Side-chain mutations in a minibinder against a sigma factor domain

The site posed the problem of covering a helical surface of mixed chemistry, where aromatic and aliphatic side chains lay among charged ones. A binder had to shield the nonpolar groups from water without burying a charge unpaired. The target was an RNA polymerase sigma factor 70 region 4 type 2 domain-containing protein from Nitrospinota, possibly just one domain of it, and the binder was a 66-residue helical minibinder.

Target sequence: MNETTTVANLDELGIVPGNMEKESWLDCLAEGIDDLPVTERLIISLFYYEGLTIQEIALVLEMAEPEVSKIHYDTVLELLKR

Starting binder sequence: PSEEEREALKREMRGNAAFLEKFIKEMEKSGLYSQREINKNKAIVLILKAAAEDDKLLDDVIEEFQ

Co-folded model of the target and the binder:
């Protein structure tokens, strides 16, 4: 059974990233992350790459939790606008 | 922004996230990509998923672009 659908036709089942608009938008997000100012990029990296909570990020960066939360929110908003 | 505009944007973000999740799996299987490249795409997925569940953020995105 493990080979039942070795499945010469899986590519034809529509697992194909054919939407060029989606790829372009995702490229813009990736570029936006690389272009962030240092503090904003650190917060995004710690939250999404490292999986830290807002509380943990605040401790690491020696910032107040509301400040980290606001920067996180504003940064995500800026990335999505692009 | 209208409720329809918000729902359309949620759907687009969820679709983009689902697309990228499938691509990440192919990246991992291929062995052709660094962990840094894979982690960056994983972060983008999480950003899109979080944004799709935050109506206030979605409204701000729609309004600031306008």
């Amino acid at each position: 059974m493990n080979e039942t659908t070795t499945v010469a036709n899986l590519d034809e089942l529509g697992i194909v990233p054919g939407n060029m608009e989606k790829e372009s938008w995702l490229d813009c997000l990736a570029e936006g992350i690389d272009d962030l100012p240092v503090t904003e990029r650190l917060i995004i990296s710690l939250f999404y790459y490292e999986g830290l909570t807002i509380q943990e990020i605040a401790l690491v960066l020696e910032m107040a939790e509301p400040e980290v939360s606001k920067i996180h929110y504003d940064t995500v908003l800026e990335l999505l606008k692009r | 922004p209208s409720e329809e505009e918000r729902e359309a944007l949620k759907r687009e973000m969820r679709g983009n996230a689902a697309f990228l999740e499938k691509f990440i799996k192919e990246m991992e299987k291929s062995g052709l990509y660094s962990q840094r490249e894979i982690n960056k795409n994983k972060a983008i997925v999480l950003i899109l998923k979080a944004a799709a569940e935050d109506d206030k953020l979605l409204d701000d995105v729609i309004e600031e672009f306008q």

All structures and effects were computed, not measured, with each outcome drawn from a comparison of predicted interfaces. Each design was made from, and judged against, the best design so far, called the template. Mutations always refer to the binder.

1. Methionine 13 to serine, in helix 1, was combined with lysine 56 to isoleucine, in helix 3. The starting binder could not be placed reliably on the target, so neither old residue had assignable contacts. The design was a poorer predicted binder and was set aside. Its placement was also uncertain, leaving no structural explanation.

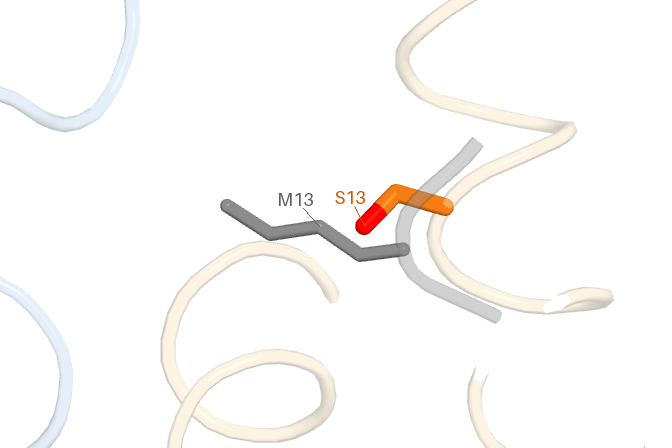
Methionine 13 to serine, with the old side chain gray and the new one orange; target residues, blue in the close-ups, are too distant to appear here. Dashes in these pictures mark polar contacts in a single prediction; some don't hold up in repeat predictions, and the text doesn't count them.

2. Leucine 46, in helix 2 and likewise without known partners, was changed to tryptophan. The mutation was predicted to be harmful, and the starting binder remained the template. Again no dependable binding mode emerged to show why.

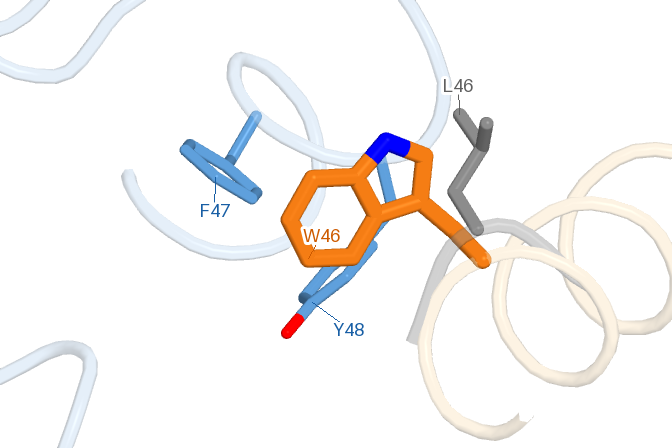
Leucine 46 to tryptophan, with the old binder overlaid on the new pose near target Phe47 and Tyr48.

3. Methionine 13, still without defined contacts, was mutated to phenylalanine. This gave a far better predicted binder, which became the template. The complex now had a well-defined arrangement, with Phe13 against target Trp25 and Leu80. The rigid ring probably anchored the binder by bridging two hydrophobic residues far apart in the target's sequence.

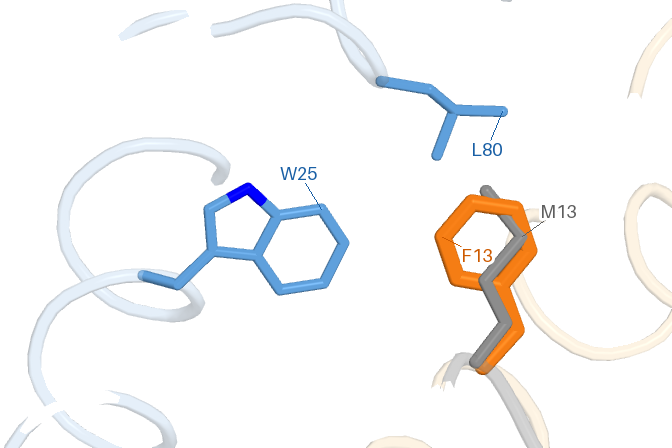
Methionine 13 to phenylalanine, with target Trp25 and Leu80.

4. Asparagine 16 to alanine altered a helix 1 residue that hydrogen-bonded to target Lys22 and touched Trp25 and Leu26. The mutation was predicted to be harmless but brought no gain, so it was not kept. Ala16 retained only the Trp25 contact, suggesting that the hydrogen bond was worth little, as is common where water competes.

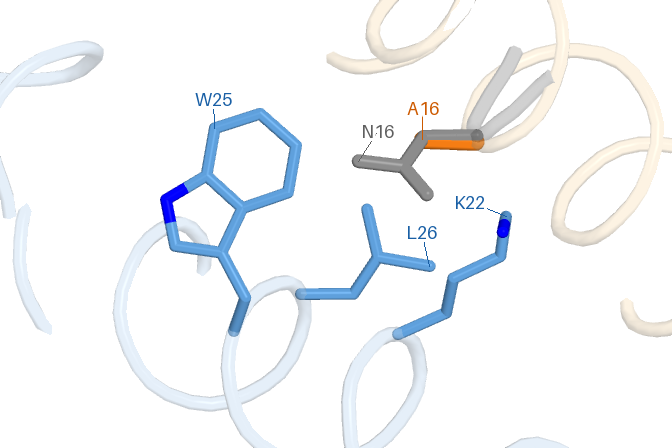
Asparagine 16 to alanine, with target Lys22, Trp25 and Leu26.

5. Isoleucine 47, which rested on target Tyr48 from helix 2, was changed to tryptophan. This was predicted to be severely damaging, and isoleucine stayed. The binder no longer had a credible position on the target, perhaps because the indole was too large to fit between the helices.

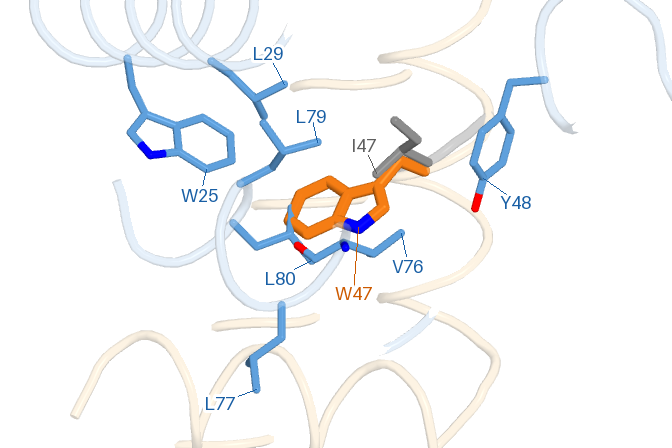
Isoleucine 47 to tryptophan, overlaid on the template's pose among target residues including Trp25, Leu29, Tyr48 and Leu80.

6. Leucine 46, which in this template also lay against target Tyr48, was mutated to methionine. The change was predicted to be helpful and was carried forward. Met46 kept the same partner, while binder Glu26, Tyr33 and Leu57 gained contacts with target Val16, Leu10 and Val76, respectively. A flexible, unbranched side chain may have let the whole binder settle more closely.

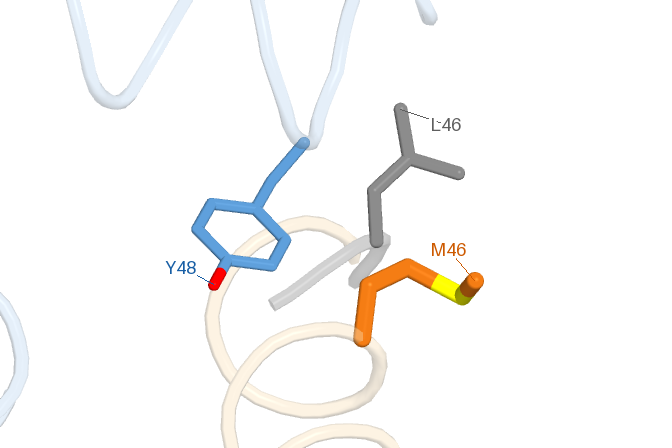
Leucine 46 to methionine, with target Tyr48.

7. Alanine 43 to isoleucine enlarged a helix 2 residue that only grazed target Tyr48. The design was a better predicted binder and became the template. Ile43 reached target Tyr49 and the binder shifted, bringing its Leu20 onto target Trp25 and its Lys40 onto target Ala30. Binder Phe13 lost target Trp25, and binder Phe19 lost target Val7 and Asn19. Filling the space beside the tyrosines probably outweighed those losses.

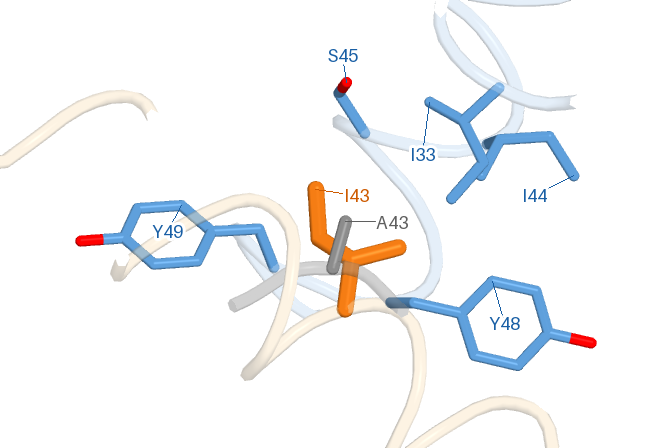
Alanine 43 to isoleucine, with target Ile33, Ile44, Ser45, Tyr48 and Tyr49.

8. Phenylalanine 19, in helix 1 and touching target Met20 and Glu23, was changed to leucine. The mutation was predicted to be tolerated, with no real difference, and the template was retained. Leu19 contacted Met20 alone, so a smaller hydrophobic side chain appeared sufficient here.

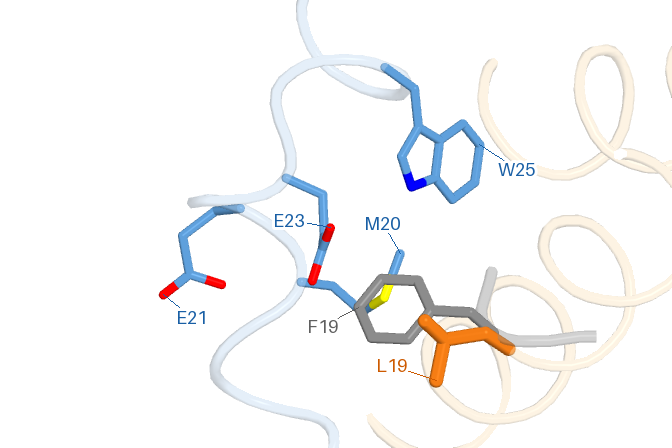
Phenylalanine 19 to leucine, with target Met20, Glu21, Glu23 and Trp25.

9. Aspartate 60 to isoleucine replaced a helix 3 residue that hydrogen-bonded to target Tyr73 and lay against Leu77. The result was a far poorer predicted binder and was discarded. No reliable complex was obtained. Isoleucine cannot accept a hydrogen bond, so the loss of a polar link that positioned helix 3 was a plausible cause.

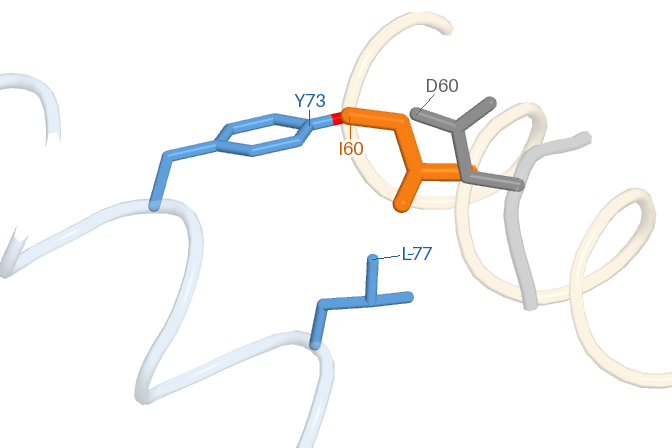
Aspartate 60 to isoleucine, overlaid on the template's pose beside target Tyr73 and Leu77.

10. Phenylalanine 23 to lysine, in helix 1, was paired with glutamate 64 to alanine, in helix 3. The phenylalanine had touched target Val16, Pro17 and Leu26, and the glutamate target Lys81. The pair was predicted to be advantageous, and both entered the template. Lys23 formed a salt bridge with target Glu23, while Ala64 stayed against Lys81. Binder Phe13 regained target Trp25 as binder Leu20 left it, and binder Phe19 reached target Leu26. The new charge pair may have helped, but neither mutation was tested alone.

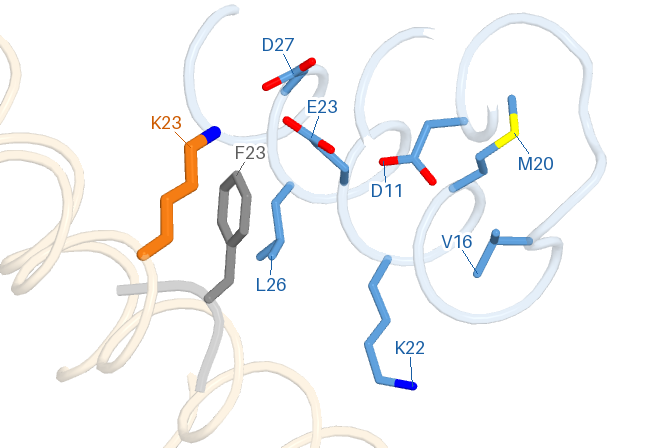
Phenylalanine 23 to lysine, with target residues including Val16, Glu23, Leu26 and Asp27.

11. Alanine 50, a helix 2 residue in marginal contact with target Tyr48, was mutated to tryptophan. This was predicted to be harmful and was not adopted. Trp50 lay against target His72, Tyr73 and Val76, and binder Ile43 exchanged target Ser45 for Ile33, Ile44 and Tyr48. However, binder Phe13 parted from target Leu80, and binder Lys40 from target Ala30. The large ring seemed to win its contacts by disturbing more useful ones.

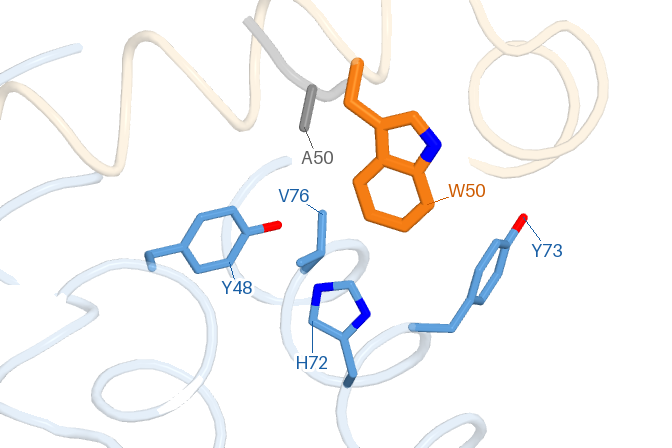
Alanine 50 to tryptophan, with target Tyr48, His72, Tyr73 and Val76.

12. Asparagine 39, in helix 2, was changed to threonine. It had both leaned on target Tyr49 and hydrogen-bonded to it. The design was an about equally good predicted binder, and the template stood. Thr39 touched Tyr49 without the hydrogen bond, which implied that this bond was dispensable.

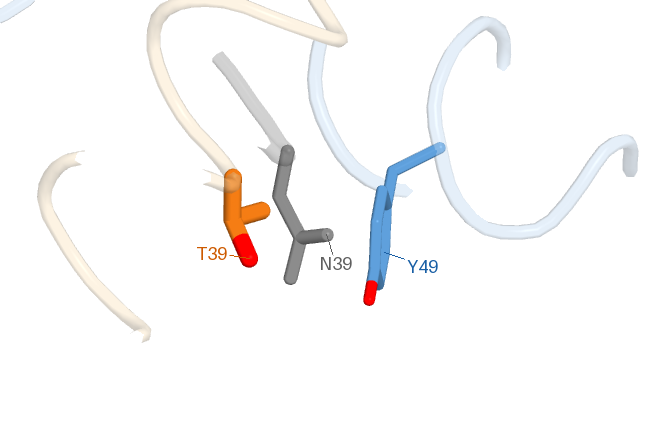
Asparagine 39 to threonine, with target Tyr49.

13. Isoleucine 47 to valine was made together with leucine 57 to histidine. Ile47 had touched target Tyr48, while Leu57, in helix 3, had nestled among target Tyr73, Leu77 and Leu80, with a backbone hydrogen bond to Tyr73. The combination was predicted to be highly damaging and was dropped. Val47 now met target Val76 and Leu80, His57 kept only its packing against Tyr73, and binder Lys56 lost its hydrogen bond to that tyrosine. A polar ring probably suited the leucine patch badly, although the shorter valine may have contributed.

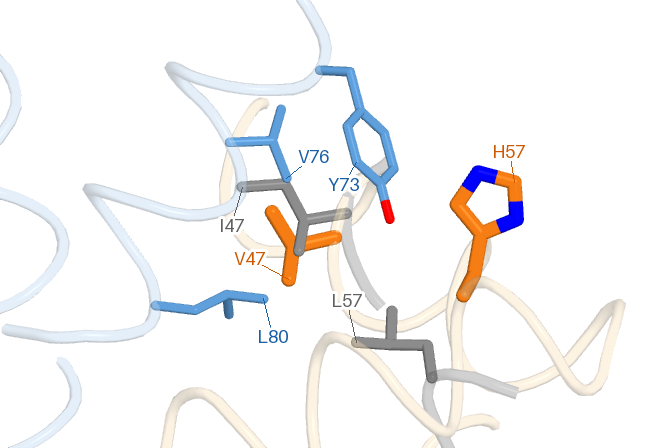
Leucine 57 to histidine and isoleucine 47 to valine, with the old binder overlaid on the new pose near target Tyr73, Val76 and Leu80.

14. Lysine 40 to histidine accompanied aspartate 60 to isoleucine. Lys40, in helix 2, had run along target Ala30 and Ile33 to a salt bridge with Asp34, and Asp60 had still engaged target Tyr73 and Leu77. The design was a much poorer predicted binder, and neither mutation was kept. Its position on the target was unresolved. Since Ile60 alone had done similar damage in design 9, the effect of His40 could not be judged.

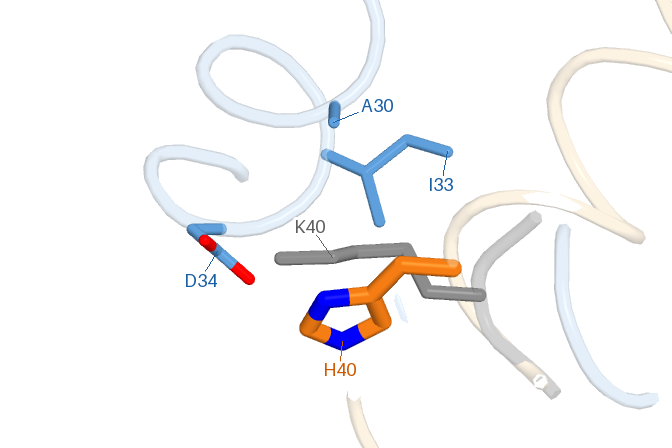
Lysine 40 to histidine, overlaid on the template's pose beside target Ala30, Ile33 and Asp34.

15. Aspartate 60 to phenylalanine and valine 61 to tryptophan changed neighbors in helix 3. The aspartate had contacted target Tyr73 and Leu77, and the valine target Leu80. Together they were predicted to be very harmful, leaving the template unchanged. No trustworthy contacts could be read. The missing hydrogen bond to Tyr73 was again a likely factor, possibly compounded by crowding from two large rings.

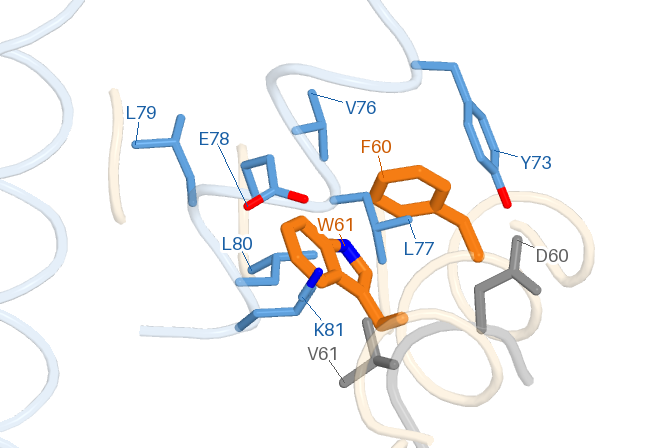
Valine 61 to tryptophan and aspartate 60 to phenylalanine, overlaid on the template's pose near target residues including Tyr73, Leu77, Leu80 and Lys81.

16. Alanine 18, a helix 1 residue with no consistent target partner, was mutated to glutamate. The change was predicted to be neutral and was not carried forward. Glu18 found no lasting partner either, presumably because it faced solvent.

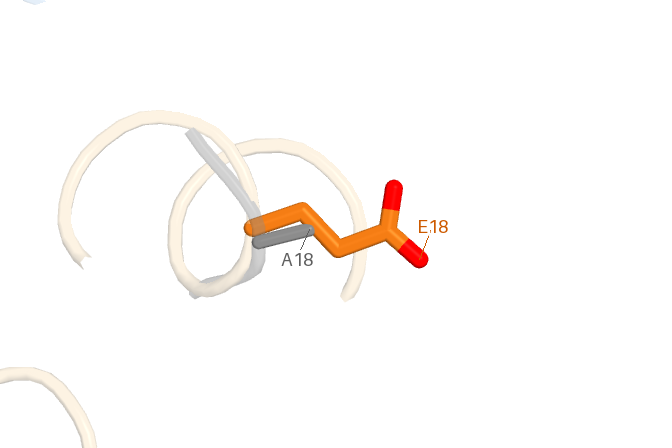
Alanine 18 to glutamate, with no target residue near enough to be drawn.

The best overall was design 10, a far better predicted binder than the start, with a confidently modelled interface. It carried methionine 13 to phenylalanine, phenylalanine 23 to lysine, alanine 43 to isoleucine, leucine 46 to methionine and glutamate 64 to alanine.

Final binder sequence: PSEEEREALKREFRGNAAFLEKKIKEMEKSGLYSQREINKNKIIVMILKAAAEDDKLLDDVIEAFQ

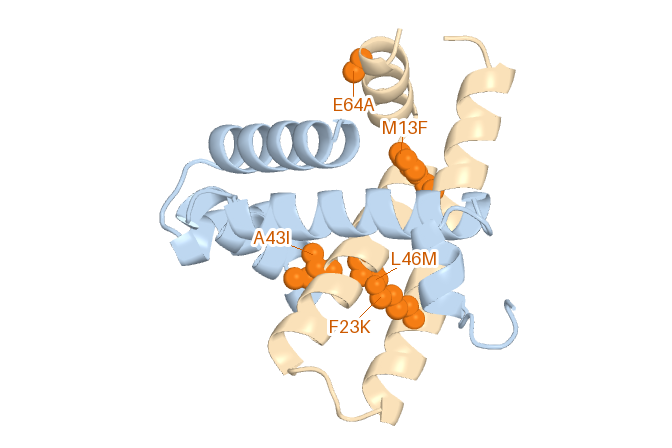
The whole final complex, with the target pale blue, the binder pale orange and the side chains that differ from the start as orange spheres.

The predictions favored a fitted hydrophobic face spread over all three binder helices. Its best-supported feature was an aromatic ring at position 13, against target Trp25 and Leu80. Medium-sized nonpolar side chains at 43, 46 and 47 suited target Tyr48 and Tyr49, and leucine at 57 appeared to suit target Leu77 and Leu80.

Among polar residues, the predictions most clearly favored keeping aspartate at 60, hydrogen-bonded to target Tyr73. Lysines at 23 and 40 complemented target Glu23 and Asp34, though their separate value was not established. Binder positions 16, 18, 19 and 39 accepted the substitutions tried. The changes to avoid were tryptophan at 46, 47 or 50, a hydrophobic replacement at 60 and, less certainly, a polar side chain at 57.